# Nanobody substitutions against a DUF86 domain-containing protein

The target was a DUF86 domain-containing protein from Subtercola boreus.

Target sequence: MCSTPRDCAVNPEAREAERWERVDRTLEEVLDRLTQLEALGVRGRAQFDDESTLISLAAHSLLIQVGEAAKDLPEAFRSQHGQVSWKSLIGIRDRAAHLYNLIDWDVIFTTIVRDIPRDRAAVETIVRERGARPGI

Starting nanobody, numbered sequentially: QVQLVESGGGLVQAGGSLRLSCAASGITFHLYIMAWYRQDPGKQRALVARISSSGRTDYDDSVKGRFTISRDNAKNTVHLQMNSLKPEDTAVYYCNAFDWWRGESYWGQGTQVTVSS

Modelled complex:
Amino acid sequence: MCSTPRDCAVNPEAREAERWERVDRTLEEVLDRLTQLEALGVRGRAQFDDESTLISLAAHSLLIQVGEAAKDLPEAFRSQHGQVSWKSLIGIRDRAAHLYNLIDWDVIFTTIVRDIPRDRAAVETIVRERGARPGI
Amino acid sequence: QVQLVESGGGLVQAGGSLRLSCAASGITFHLYIMAWYRQDPGKQRALVARISSSGRTDYDDSVKGRFTISRDNAKNTVHLQMNSLKPEDTAVYYCNAFDWWRGESYWGQGTQVTVSS
């Protein structure tokens, strides 16, 4: 199909394959961040009651990072995969920034143990299904 | 089936006090940021006070030192103690519950506060 990097840039099939590769890298980033958040939830409630703890700061950072990665996915792709809570994931970054003084880590912990595992499982399934049928 | 029911509004003379209450049902109360808003005729609703589930508060500058927001997570209630009331405090006051994950609000029907000079 492509014999040179320049041929890939102008070849429609090669350009489509590059778009799918970028989508797949972004999906892996989303999956990694959700997996890390889920792992923090296993550490238990007590570590989320102190906003100054390293784990509380990591959870806040991971929620922002997963929202940024989710926003980088094409809107059409997110629309095709509505089983993931894309709007919640994307919007949480802005809400965390605007409500910083009012963010209770009880709410963050509940998000991590109640809402994140469902989205992580859904994203993992999407990644797995795309790996069985990789793009060009 | 989320319900927010306000009470405690009414007519009071300037310098007086009122205590607004809001009873919440149909939500997991301790996961919500609770707030009081006010609405003047022809204007958008404006924030008066907010309180997190752990008791951290945020007030509009015009009410600091006069109003106190509080909540009772065991009773699923939020309150606004309104002291040193002025005629400018006359408005409809609304209870608000904010779902942090979904970015959505629930509203009560409002309670009238009228402060006479």

All structures and binding effects here were computed, not measured, and may be mistaken.

## CDR2 and the far side of CDR3

S52G left the nanobody a much stronger predicted binder than the starting design. Serine had packed against target L102 and hydrogen-bonded to target D104, whereas glycine only grazed L102. Binder S53 traded a backbone hydrogen bond to D104 for one to the L102 backbone, and binder L31 and I33 gained packing on target D106 and I103, respectively. Removing the side chain probably let CDR2 settle against this target loop, outweighing the bonds that binder R56 lost to target E51 and I103. This candidate became the reference.

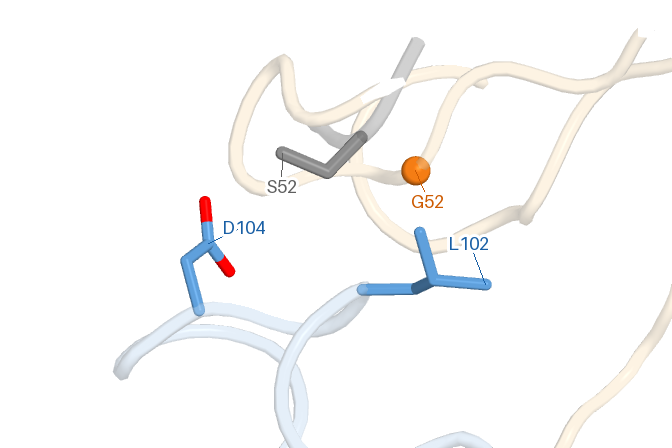
S52G beside target L102 and D104, with the old side chain in gray, the new in orange and target residues in blue. Dashes in these pictures mark polar contacts in a single prediction; the text follows the consensus of the predictions, so the two can differ.

My read on R102W was a large loss in predicted affinity, so it was dropped. Arginine had only brushed target S88 and R95. Tryptophan packed on target S85, and binder W100 picked up target I108. These added contacts did not explain the loss.

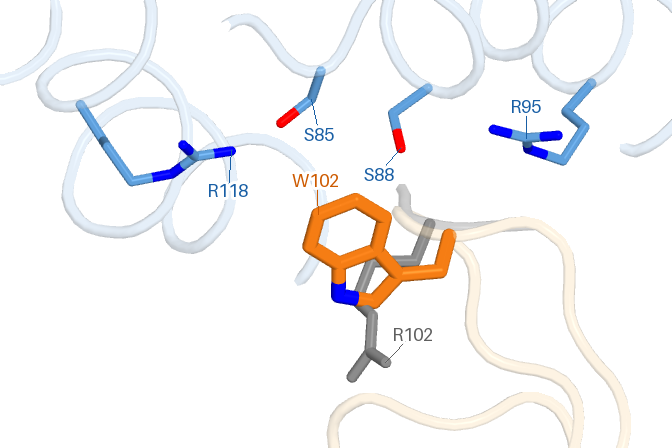
R102W with target S85, S88, R95 and R118.

The takeaway for G103Q was that modelled binding deteriorated, and glycine stayed. Glycine had made little contact with target R95, while glutamine packed on target K87 and R95 and hydrogen-bonded to the K87 backbone. Despite some gains nearby, binder F98 lost its packing on R95, and binder W100 lost target I92 and A96. The new side chain seemed to unseat its aromatic neighbors.

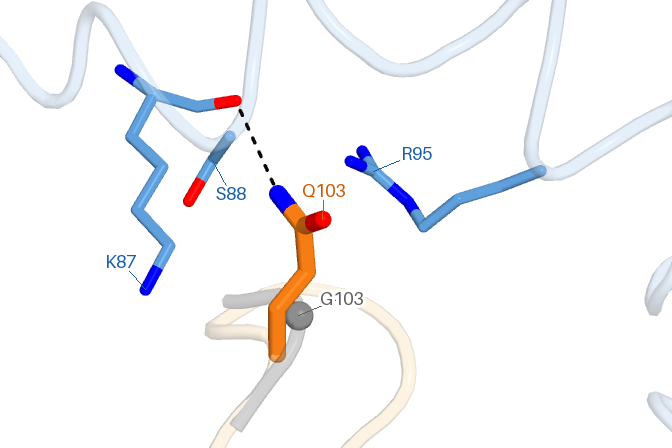
G103Q with target K87, S88 and R95.

## The CDR1 and CDR3 face

For the I33S variant, predicted affinity declined sharply, and it was set aside. Isoleucine had rested against target L102 and I103; with serine, the complex could not be placed with confidence. A small polar group was probably a poor partner for those hydrophobic side chains.

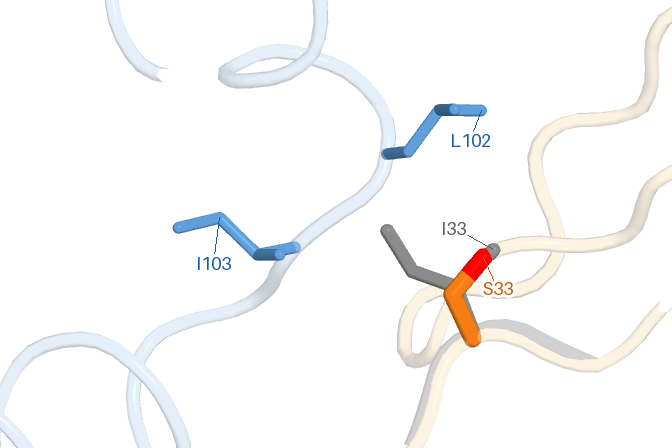
I33S laid onto the reference pose, with target L102 and I103.

R102G made for a weaker binder in the model, so arginine was kept. Like arginine, glycine hardly engaged target S88 and R95, and it also skimmed target K87. Binder I33 gained packing on target L99. Again the contacts offered no clear cause, though arginine had now outperformed both a bulky and a minimal replacement.

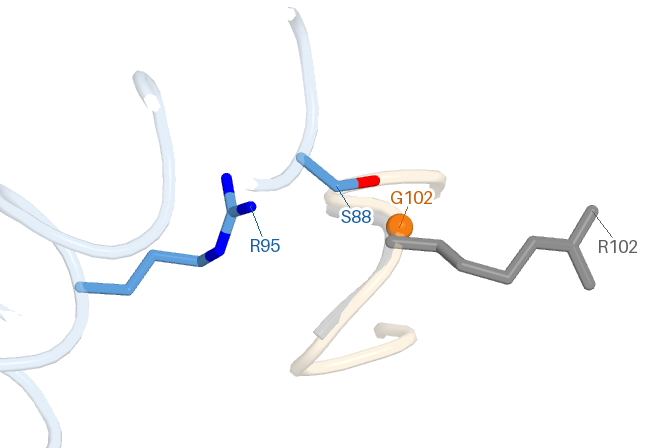
R102G with target S88 and R95.

I read F98T as a probable large loss in computed affinity, and the reference stood. Phenylalanine had packed on target R95, whereas threonine held no consistent contact. Binder S53 and S54 lost hydrogen bonds to the target loop, and binder L31 lost target D106. New contacts elsewhere, including a salt bridge from binder R102 to target D115, did not compensate. The ring probably supplied a packing surface that threonine was too short to replace.

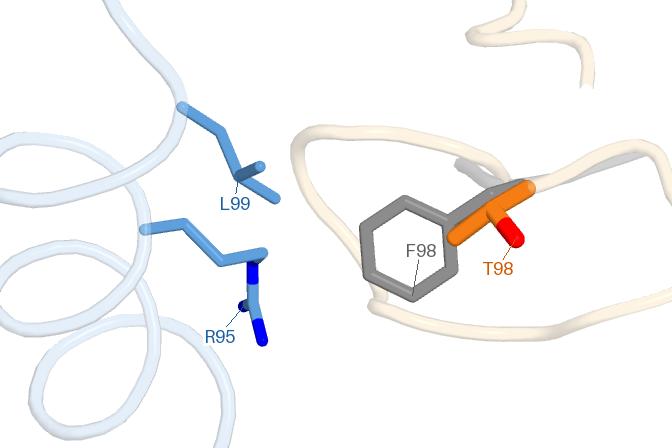
F98T with target R95 and L99.

## CDR2 side chains and the CDR3 tip

With R56T, the takeaway was that predicted binding held steady, and the reference was unchanged. Arginine had packed against target N101; threonine hydrogen-bonded to that residue's backbone and packed on target L102. Arginine's salt bridge to target E51 had already disappeared with S52G, which may be why its charge was dispensable.

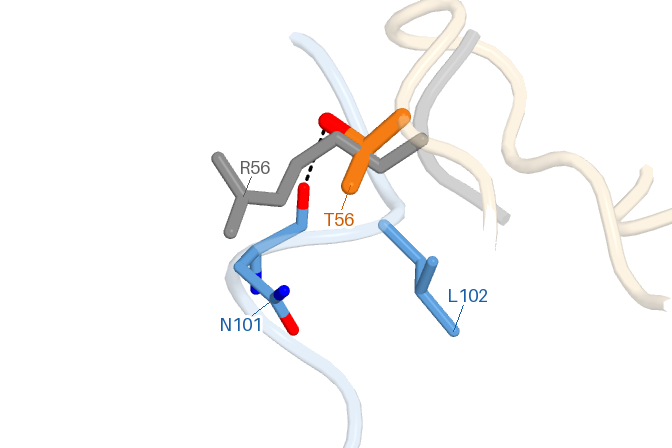
R56T with target N101 and L102.

The W101H variant's computed affinity fell steeply, and tryptophan was retained. It had packed among target S88, L89, I92, T111, D115 and I116, with its backbone hydrogen-bonded to target R95. Histidine yielded no reliable pose. Its smaller, more polar ring probably could not fill this partly hydrophobic site between helices.

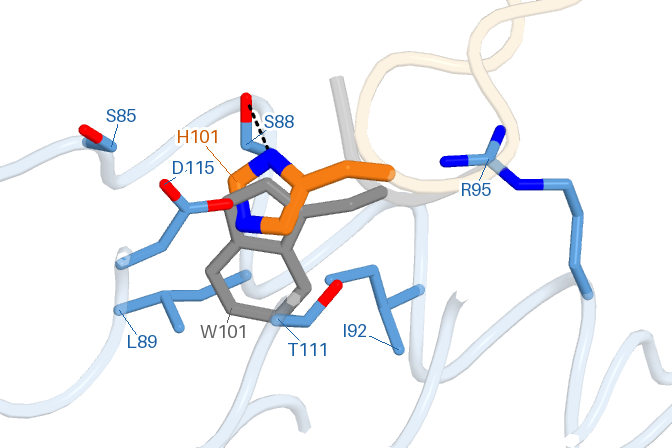
W101H with target S85, S88, L89, I92, R95, T111 and D115.

S54N left the nanobody a stronger predicted binder. Serine had hydrogen-bonded to the backbones of target N101 and L102 and packed on target I103 and D104. Asparagine kept the N101 bond and that packing, but packed against L102 instead of bonding to it. Binder H30 lost a hydrogen bond to target D106. The slightly larger polar side chain may have fitted the loop more snugly, although the contacts alone did not establish why it helped. This candidate, carrying S52G and S54N, became the reference.

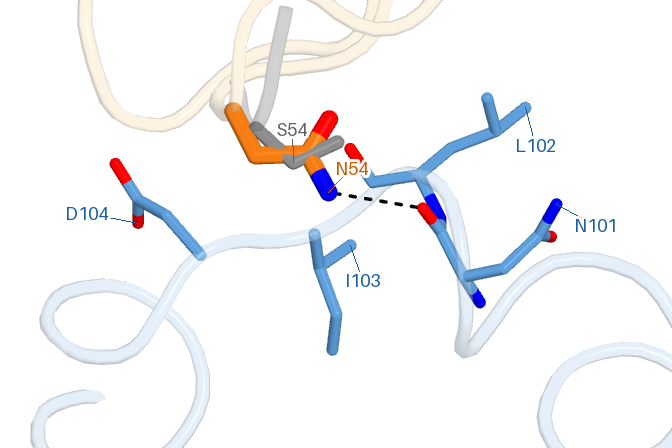
S54N with target N101, L102, I103 and D104.

My reading of R50W was a likely loss in modelled affinity, so it was not adopted. Arginine had packed on target L102, while tryptophan found no lasting contact. Arginine's flexible hydrocarbon stem could probably lie along the leucine in a way the rigid ring could not.

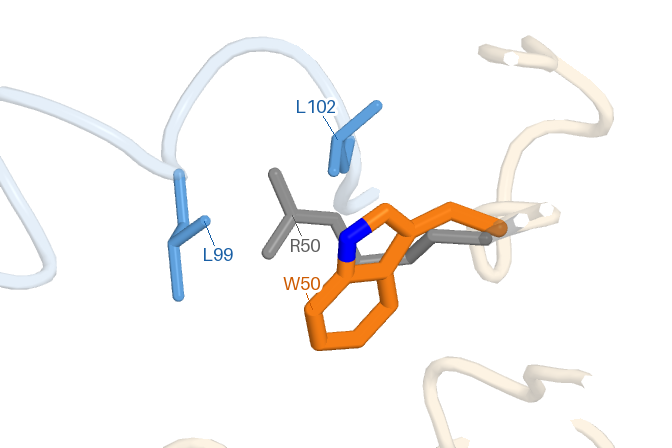
R50W with target L99 and L102.

## Around target R95, L99 and L102

The takeaway for I33Y was that predicted binding deteriorated badly, and isoleucine stayed. Isoleucine had packed on target L99, L102 and I103. Tyrosine gave up I103, reached target D104 and V107, and hydrogen-bonded to the L102 and D104 backbones. Meanwhile, binder S53 lost its bonds to those same backbones, and binder N54 lost its bond to target N101. Tyrosine apparently displaced CDR2. Together with I33S, this suggested a need for a medium-sized hydrophobic residue.

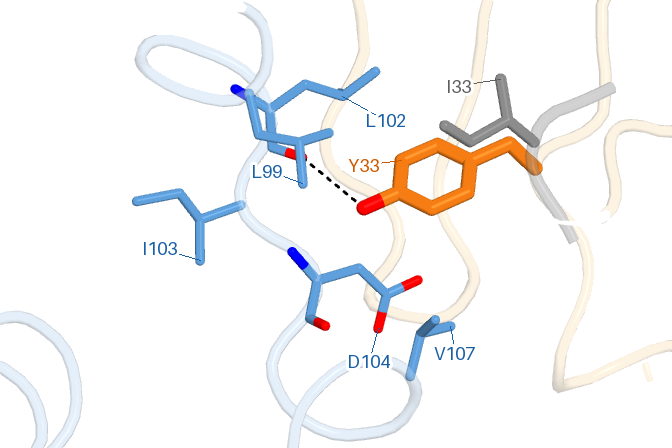
I33Y with target L99, L102, I103, D104 and V107.

For G103Y, modelled affinity declined heavily, and the candidate was discarded. Tyrosine packed on target K87 and R95, where glycine had scarcely made contact. Binder W100 lost target A96, and binder W101 gained target L63 but lost its backbone hydrogen bond to R95. As with glutamine, a side chain here seemed to shift the aromatic core of CDR3.

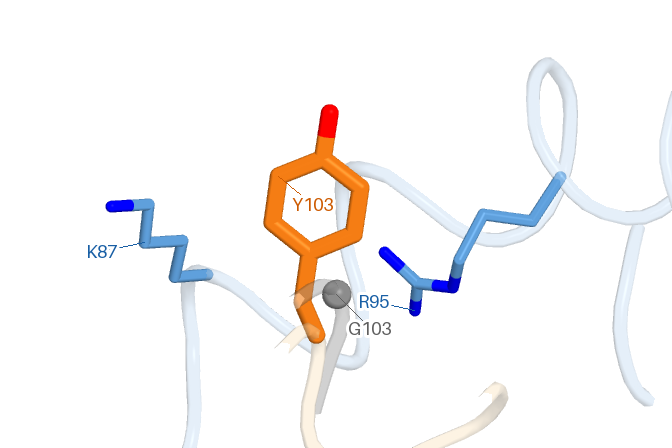
G103Y with target K87 and R95.

G52P produced a far weaker predicted binder and was not kept. Proline packed on target L102, which glycine had only grazed, but binder I33 lost its packing on that leucine and binder S53 lost its backbone bond to it. Proline's ring adds bulk and restricts the backbone, and either could have prevented the close fit.

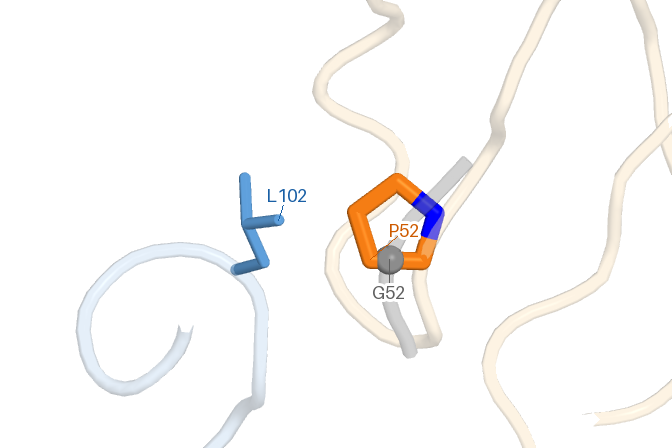
G52P with target L102.

My read on G52R was a major loss in computed affinity, so glycine remained. In place of glycine's light touch on target L102, arginine gave no trustworthy pose. With serine, proline and arginine all faring worse than glycine, the simplest inference was that a side chain here obstructed the approach to the target loop.

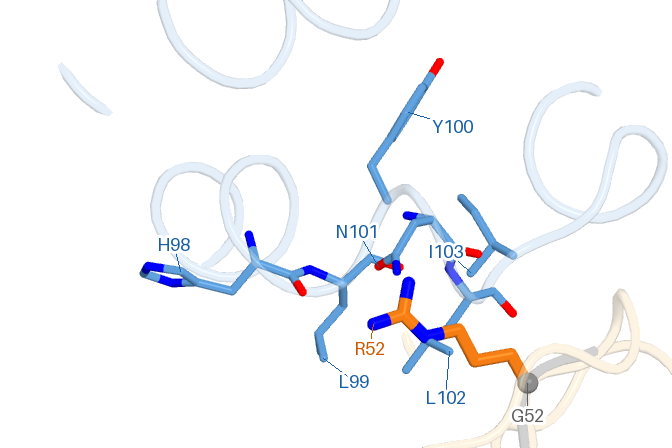
G52R laid onto the reference pose, with target H98, L99, Y100, N101, L102 and I103.

For F98W, the takeaway was that modelled binding deteriorated, and phenylalanine was retained. Both rings packed on target R95 and L99, so the contacts did not account for the difference. The loss was milder than with threonine, suggesting that the site suited an aromatic ring, preferably of phenylalanine's size.

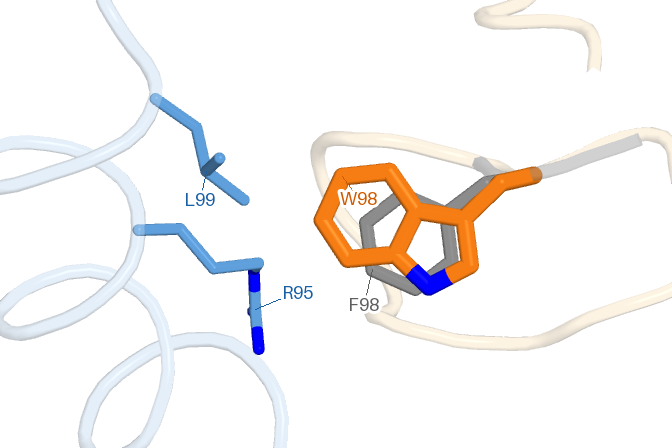
F98W with target R95 and L99.

## CDR1 and CDR2 near target D106

The L31I variant's predicted affinity dropped markedly, so leucine stayed. Leucine had packed along the helix at target D106, V107 and T110, while isoleucine kept only V107. The two are equal in size, but isoleucine branches nearer the backbone, which probably cost it the reach to cover this surface.

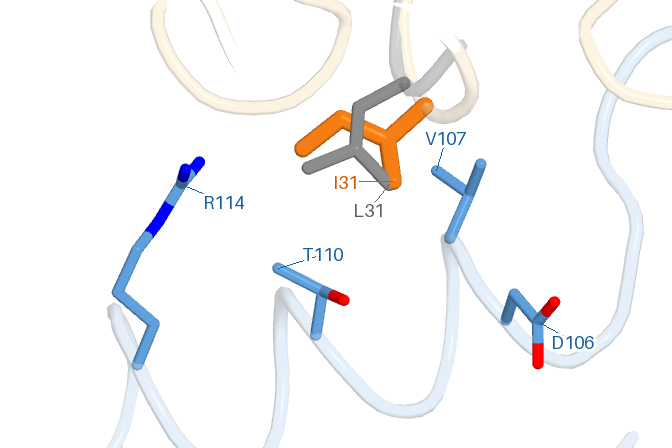
L31I with target D106, V107, T110 and R114.

H30K left the nanobody about as good a binder in the model, and it was not carried forward. Histidine had lain loosely near target D104, D106 and V107, and lysine formed a salt bridge with D106. If that pair was exposed, the cost of shedding water and ordering the lysine may have cancelled its benefit.

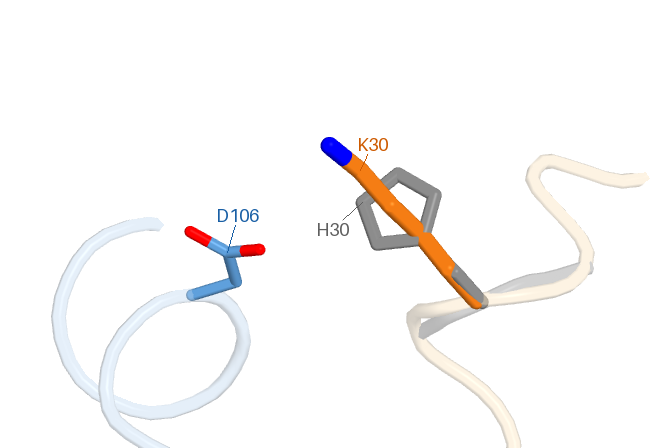
H30K with target D106.

I read S53R as a large loss in predicted affinity, and serine was kept. Serine had hydrogen-bonded to the backbones of target L102 and D104. Arginine replaced those bonds with salt bridges to target D104 and D106 and packing on D106. Binder N54 lost its hold on target N101 and L102, and binder L31 lost target V107. The long side chain probably pushed CDR2 away from the loop.

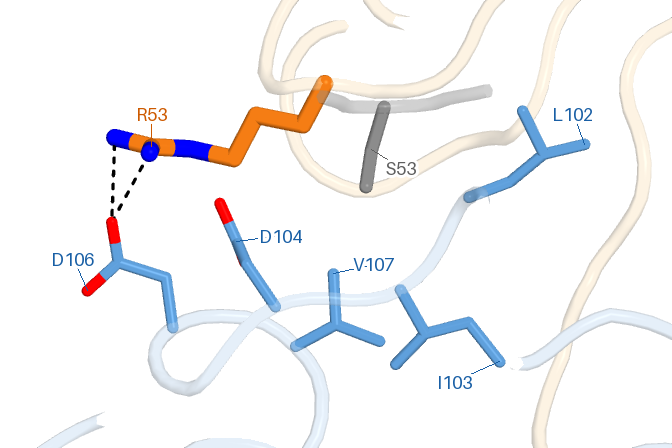
S53R with target L102, I103, D104, D106 and V107.

## The whole interface

The best design overall carried S52G and S54N. It was predicted to bind far better than the starting nanobody, with a confidently modelled interface.

Final sequence: QVQLVESGGGLVQAGGSLRLSCAASGITFHLYIMAWYRQDPGKQRALVARIGSNGRTDYDDSVKGRFTISRDNAKNTVHLQMNSLKPEDTAVYYCNAFDWWRGESYWGQGTQVTVSS

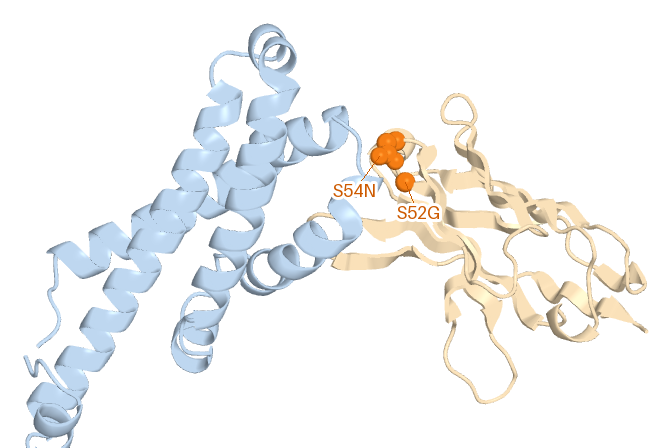
The final complex, with the target in pale blue, the binder in pale orange and side chains that differ from the start as orange spheres.

The predictions favored a close fit to the target's N101 to D104 loop. On the binder, that meant glycine at 52, a small serine at 53 bonding to the target backbone, and asparagine at 54. Medium-sized hydrophobic I33 covered target L99, L102 and I103, with binder R50 also lying against L102.

On the target helices, the predictions favored binder L31 along D106, V107 and T110, binder F98 against R95 and L99, and a large ring at binder 101 near L89, I92 and I116. Binder W100 packed broadly between target I92 and V107 but was never substituted. Binder R102 was preferred for unclear reasons, despite lying near the like charge of target R118, while binder positions 30 and 56 tolerated the replacements tried.

The predictions argued against adding side chains at binder G52 or G103, resizing I33 or F98, shrinking W101, and gaining salt bridges or packing at the expense of the existing backbone hydrogen bonds.